# Reading the interface: a nanobody against a DUF2190 protein

The target is a DUF2190 family protein from Comamonadaceae, or possibly one domain of it. The site is a surface made largely of loops, and the binder is a 114-residue nanobody.

Target sequence: MTALNKDRTTPQRAADLVADPLAAGVVIFAGSMYVLDGLGNATPATADAAKPVRAVARKRSVQAEGDEQCDGAIGCFRFDNSEGGTAITRVHIGANAFAIDDQTVANAGTCIAGVILDVDEQGVWVRIGTRVPVEAGLAP

Starting nanobody: QVQLVETGGGLVQPGGSLRLSCTASGFDFSSRLMTWYRQAPGKQRELVAVISSSDGGTNYTDSVRGRFTISRDNTKNMVYLQMNSLKPEDTAVYYCNVFQDESWGQGTQVTVSS

Every structure and binding outcome here comes from computer modelling, not from measurement. Residues are numbered sequentially along each chain, without an antibody numbering scheme.

At the start, the binder's CDR1 and CDR2 loops meet target Ala47, Asp48, Gly109 and Thr110. CDR3 reaches target Thr86, Ile100, Ala108 and Gly109, while framework residues touch the target's tail at Ala136 and Leu138. Each step makes swaps in the reference, the best binder so far.

## Step 1: L33F, G57N, N59Y

Problem: Are these swaps expected to raise or lower affinity?

Solution: They are expected to lower it sharply, and no reliable pose emerges. In the reference, binder Leu33 rests on target Ala47 and Asp48, binder Gly57 grazes target Thr110, and binder Asn59 hydrogen-bonds to the target's Gly109 backbone. Every swap adds bulk, so crowding is plausible, but none can be singled out.

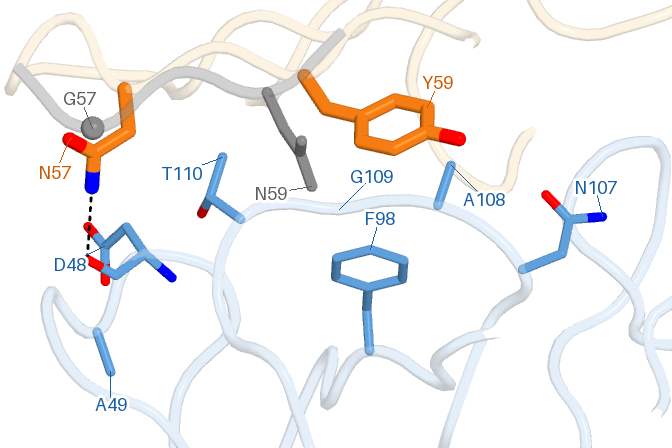
N59Y and G57N near target Asp48, Phe98 and Gly109, with old side chains gray, new ones orange and target residues blue. Dashes in these pictures mark polar contacts in a single prediction; some don't hold up in repeat predictions, and the text doesn't count them.

## Step 2: Q100P, D101N

Problem: Would this variant be predicted to bind less well than the reference?

Solution: Yes, far less well, with no dependable placement. Binder Gln100 hydrogen-bonds to target Thr86, whereas binder Asp101 has no lasting contact. Proline removes the polar side chain and constrains CDR3, making it the likelier cause.

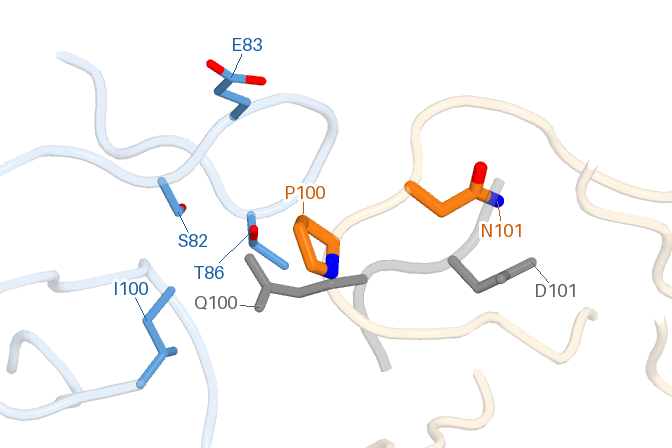
Q100P and D101N with target Ser82, Glu83, Thr86 and Ile100.

## Step 3: L33F, V50T, F99V

Problem: Which word fits this variant's predicted binding, stronger or weaker?

Solution: Weaker, by a wide margin, and its position is uncertain. The swaps alter binder Leu33 against target Ala47, binder Val50 against target Gly109 and Thr110, and binder Phe99 against target Thr86 and Ile100. L33F also appears in step 1, which raises suspicion without isolating it.

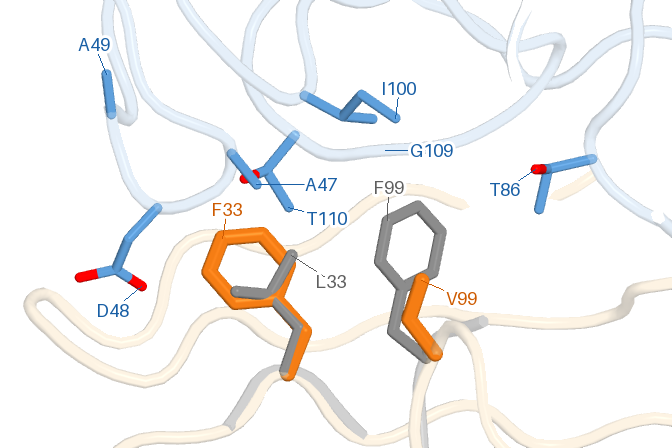
F99V and L33F, overlaid on the reference pose, near target Ala47, Asp48, Thr86 and Ile100.

## Step 4: V50T, N59Y

Problem: What do these swaps do to modelled binding?

Solution: They impair it severely, leaving no trustworthy pose. Binder Val50 and Asn59 both touch target Gly109, and the asparagine also lies against target Gly137 and Leu138. Changing both may unsettle this arrangement, though the contacts do not show how.

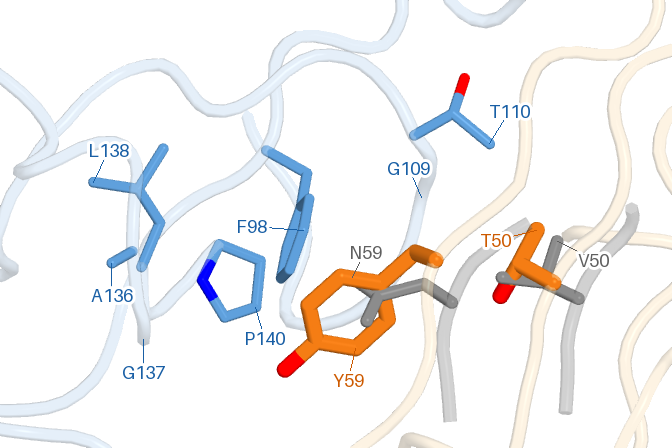
N59Y and V50T with target Phe98, Gly109, Thr110 and Leu138.

## Step 5: G57N, N59Y, D101N

Problem: How do these swaps look for predicted binding?

Solution: Promising: it improves, and the pose shifts. Binder Asn57 packs against target Ala50. Binder Tyr59 gives up asparagine's bond to target Gly109 but meets target Phe98, a natural partner for an aromatic ring. Binder Asn101 has no steady contact, and binder Ser54 loses its bond to target Asp48.

This variant differs from step 1 only in keeping Leu33 and adding D101N, so one or both of those choices matter. It becomes the reference.

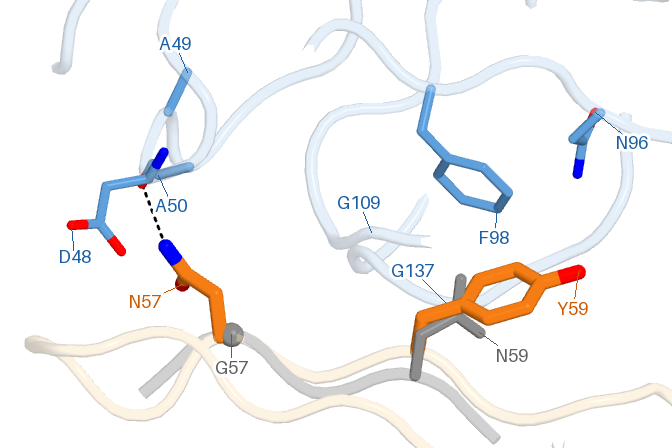
N59Y and G57N with target Asp48, Ala50, Phe98 and Gly137.

## Step 6: F99V

Problem: How is computed binding affected by this swap?

Solution: Very positively. Binder Val99 still touches target Thr86 and Ile100 but releases Ala108. Binder Val50 now packs on target Ala108, binder Leu47 meets target Phe98, and binder Tyr37 hydrogen-bonds to target Asn107, although binder Gln100 loses a bond to target Thr86.

Removing the large ring probably lets the surfaces settle closer. The swap's presence in step 3 shows that it does not guarantee a gain in every combination. Here it is carried forward.

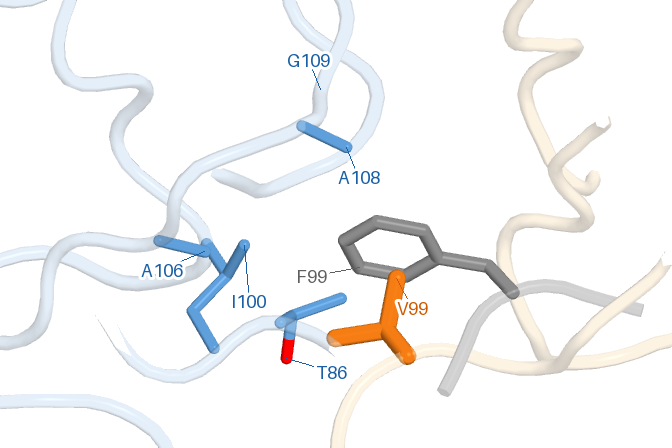
F99V with target Thr86, Ile100 and Ala108.

## Step 7: Y59N, V99F, Q100P

Problem: Should we expect these swaps to enhance or reduce affinity?

Solution: To reduce it greatly, with no credible pose. Binder position 59 loses the ring that meets target Phe98, and position 99 regains its bulk. Proline may also disrupt the backbone hydrogen bond that binder Gln100 makes with target Thr86. Any of these could contribute.

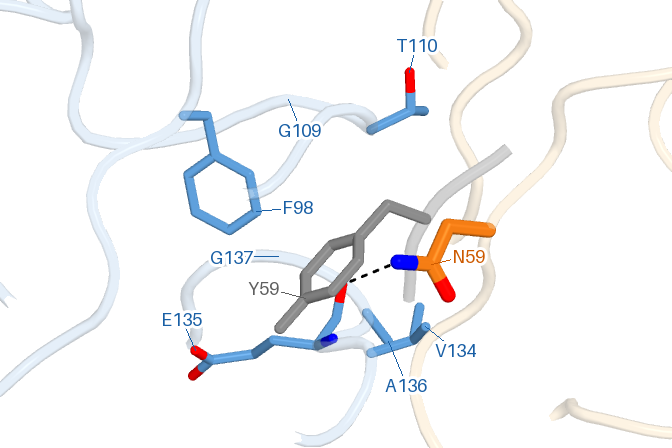
Y59N with target Phe98, Gly109 and Thr110.

## Step 8: V50T, E102Y

Problem: Does the model have this variant binding less well than the reference?

Solution: No, it is predicted to bind better. Binder Thr50 is about valine's size and still packs on target Gly109 and Thr110, while adding a hydrogen bond to the Gly109 backbone. Binder Thr35 takes over the contact with target Ala108.

Binder Glu102 touches only target Gly84, whereas Tyr102 also packs against and hydrogen-bonds to target Glu83. Removing a negative charge near that glutamate may help too. The credit cannot be divided, and both swaps enter the reference.

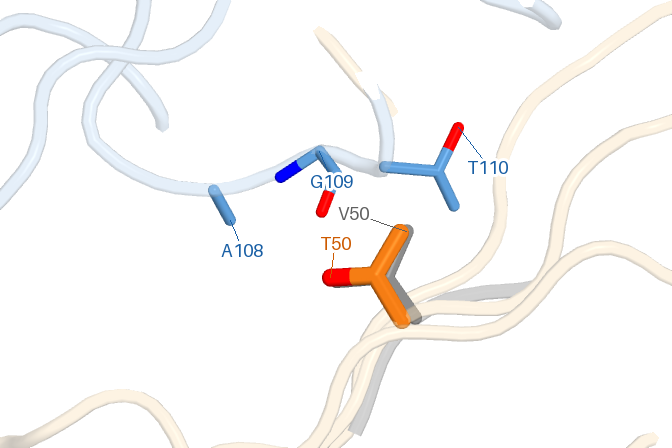
V50T with target Ala108, Gly109 and Thr110.

## Step 9: T50V, Q100P, Y102D

Problem: Is predicted binding stronger or weaker with these swaps?

Solution: Much weaker. Binder Val50 cannot hydrogen-bond through its side chain to target Gly109. Binder Pro100 only brushes target Glu83 and Thr86, losing glutamine's bonds to both and its packing on target Ser82 and Ile100. Binder Asp102 keeps only target Gly84 and may be repelled by Glu83.

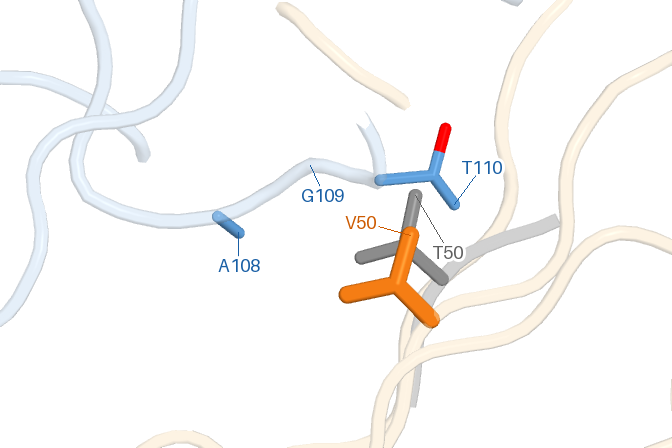
T50V with target Ala108, Gly109 and Thr110.

## Step 10: S54I

Problem: Explain what this swap does to predicted binding.

Solution: It impairs binding heavily, and no convincing pose remains. In the current reference, binder Ser54 again hydrogen-bonds to target Asp48. Isoleucine replaces its hydroxyl with a larger hydrocarbon group, probably a poor neighbour for a carboxylate.

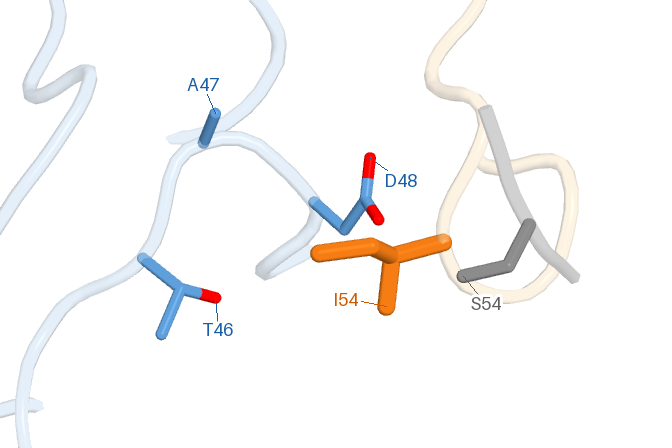
S54I, overlaid on the reference pose, near target Thr46, Ala47 and Asp48.

## Step 11: T50I

Problem: What is the outlook for modelled binding with this swap?

Solution: Poor: it deteriorates steeply, with no settled pose. Isoleucine cannot reproduce binder Thr50's bond to the target's Gly109 backbone. Valine also lacks that bond yet allows a pose in several designs, so isoleucine's extra bulk probably matters as well.

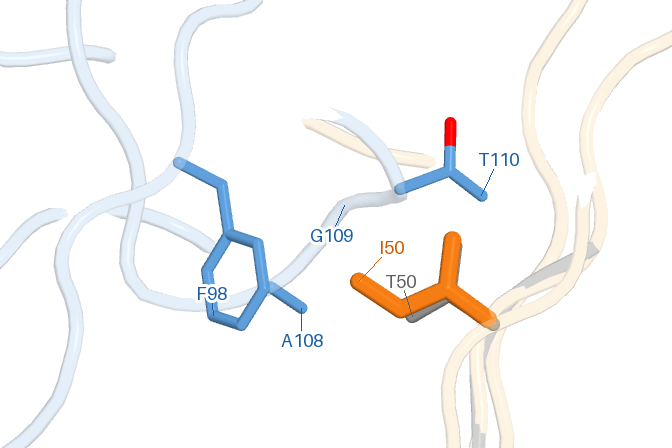
T50I, overlaid on the reference pose, near target Ala108, Gly109 and Thr110.

## Step 12: L33M, Q100A, Y102K

Problem: How do these swaps affect predicted binding?

Solution: Negatively. Binder Met33 touches target Gly109 instead of Ala47. Binder Ala100 keeps the backbone bond to target Thr86 but loses glutamine's contacts with target Ser82, Glu83 and Ile100. Binder Lys102 touches only target Gly84, forming no salt bridge with Glu83 despite its opposite charge. The decline is milder than in step 9, perhaps partly because the backbone bond survives.

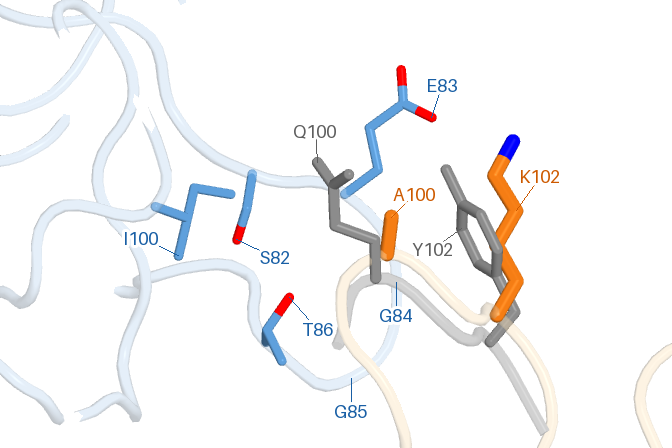
Q100A and Y102K with target Ser82, Glu83, Gly84 and Thr86.

## Step 13: S54Y

Problem: Is this swap expected to be affinity-enhancing or affinity-reducing?

Solution: Strongly reducing, with no reliable placement. Tyrosine has a hydroxyl but holds it much farther out than binder Ser54 does. Together with S54I, this suggests that target Asp48 suits a short hydrogen-bond donor here.

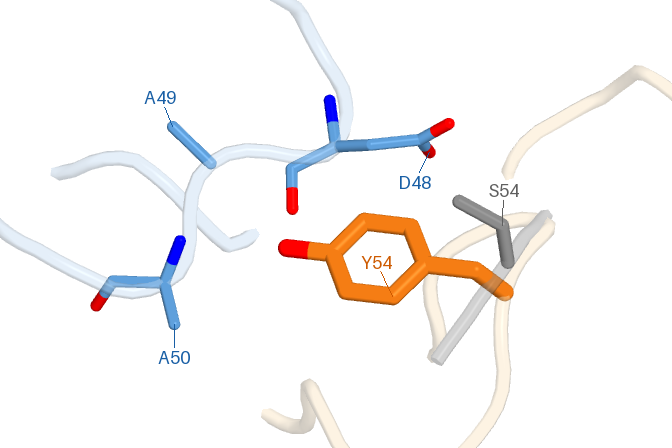
S54Y, overlaid on the reference pose, near target Asp48, Ala49 and Ala50.

## Step 14: T50V, Y59N, N101D

Problem: Would these swaps leave predicted binding below that of the reference?

Solution: Yes, far below. Binder Val50 loses the bond to target Gly109. Binder Tyr59 hydrogen-bonds to target Asn96 and packs on Phe98 and Ile112, whereas the shorter Asn59 merely skims the surface. Binder Asp101 loses asparagine's backbone pairing with target Gly85, possibly through repulsion from Glu83.

Binder Tyr37 gains a bond to target Gly85, but binder Thr35, Gln44 and Leu47 lose packing, suggesting a broadly loosened interface.

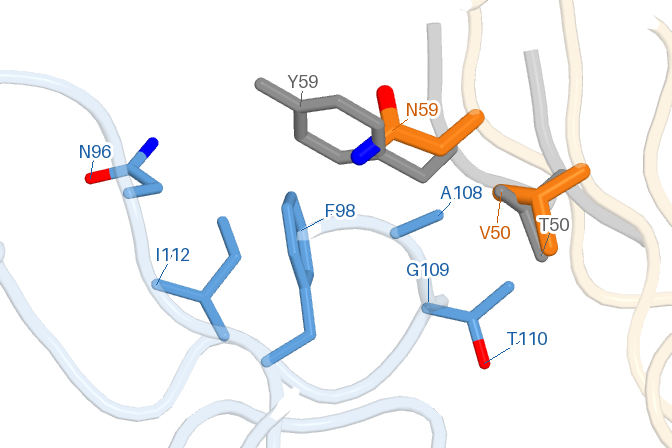
Y59N and T50V with target Asn96, Phe98, Gly109 and Ile112.

## Step 15: S52H

Problem: Stronger or weaker: which describes this variant's computed binding?

Solution: Far weaker, and its pose is unresolved. Binder Ser52 sits against target Asp48. Histidine could in principle bond to an aspartate, but its ring probably needs more room than this spot offers.

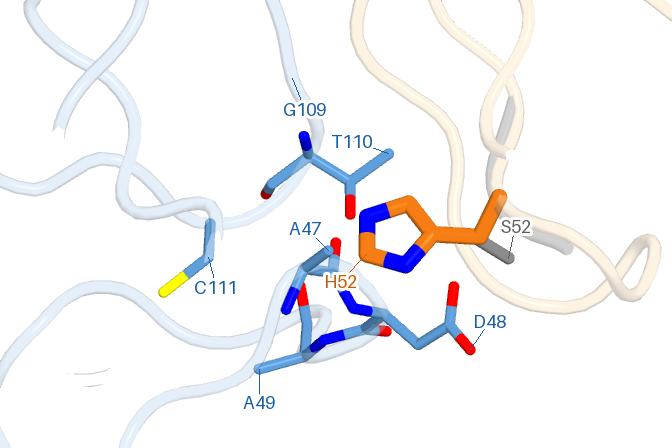
S52H, overlaid on the reference pose, near target Asp48, Gly109 and Thr110.

## Step 16: Y59G, Q100Y

Problem: What effect do these swaps have on predicted binding?

Solution: They impair it greatly, and no dependable pose forms. Glycine at binder position 59 removes the side chain that reaches target Asn96, Phe98 and Ile112. Tyrosine at binder position 100 puts a rigid ring where flexible glutamine fits among target Ser82, Glu83 and Ile100. Either could be responsible.

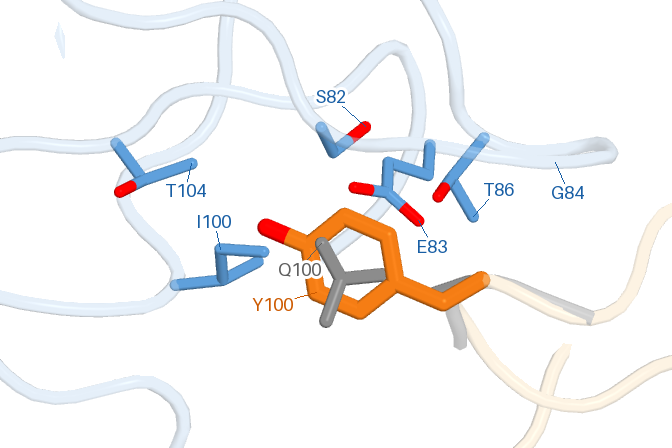
Q100Y, overlaid on the reference pose, near target Ser82, Glu83, Thr86 and Ile100.

## What this target wants

The best design is the reference from step 8, carrying V50T, G57N, N59Y, F99V, D101N and E102Y. It is predicted to bind far better than the starting nanobody, with a confidently modelled interface.

Final nanobody: QVQLVETGGGLVQPGGSLRLSCTASGFDFSSRLMTWYRQAPGKQRELVATISSSDGNTYYTDSVRGRFTISRDNTKNMVYLQMNSLKPEDTAVYYCNVVQNYSWGQGTQVTVSS

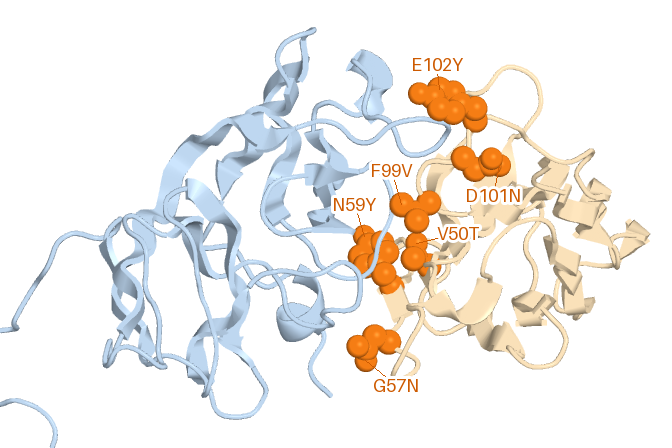
The final complex, with the target pale blue, the binder pale orange and side chains that differ from the start as orange spheres.

In CDR2, the predictions favor small polar residues: Ser52, Ser53 and Ser54 around target Asp48, and Thr50 against the target's Gly109 backbone. Binder Asn57 bonds to the target's Asp48 backbone, and the aromatic Tyr59 reaches target Asn96, Phe98 and Ile112.

In CDR3, they favor compact, hydrophobic Val99 against target Thr86 and Ile100, the one gain traced to a single swap. Neutral, hydrogen-bonding Gln100, Asn101 and Tyr102 line the target loop from Ser82 to Thr86, though their evidence comes from combined swaps. Binder Tyr37 and Leu47 add framework support at target Asn107, Ala108 and Phe98.

The predictions argue against extra bulk at binder positions 50, 52, 54 and 99. Less directly, they discourage Phe33, Pro100, shortening Tyr59, and acidic side chains near target Glu83. Context matters throughout: V50T and N59Y fare badly as a pair in the starting nanobody, yet both belong to the best design.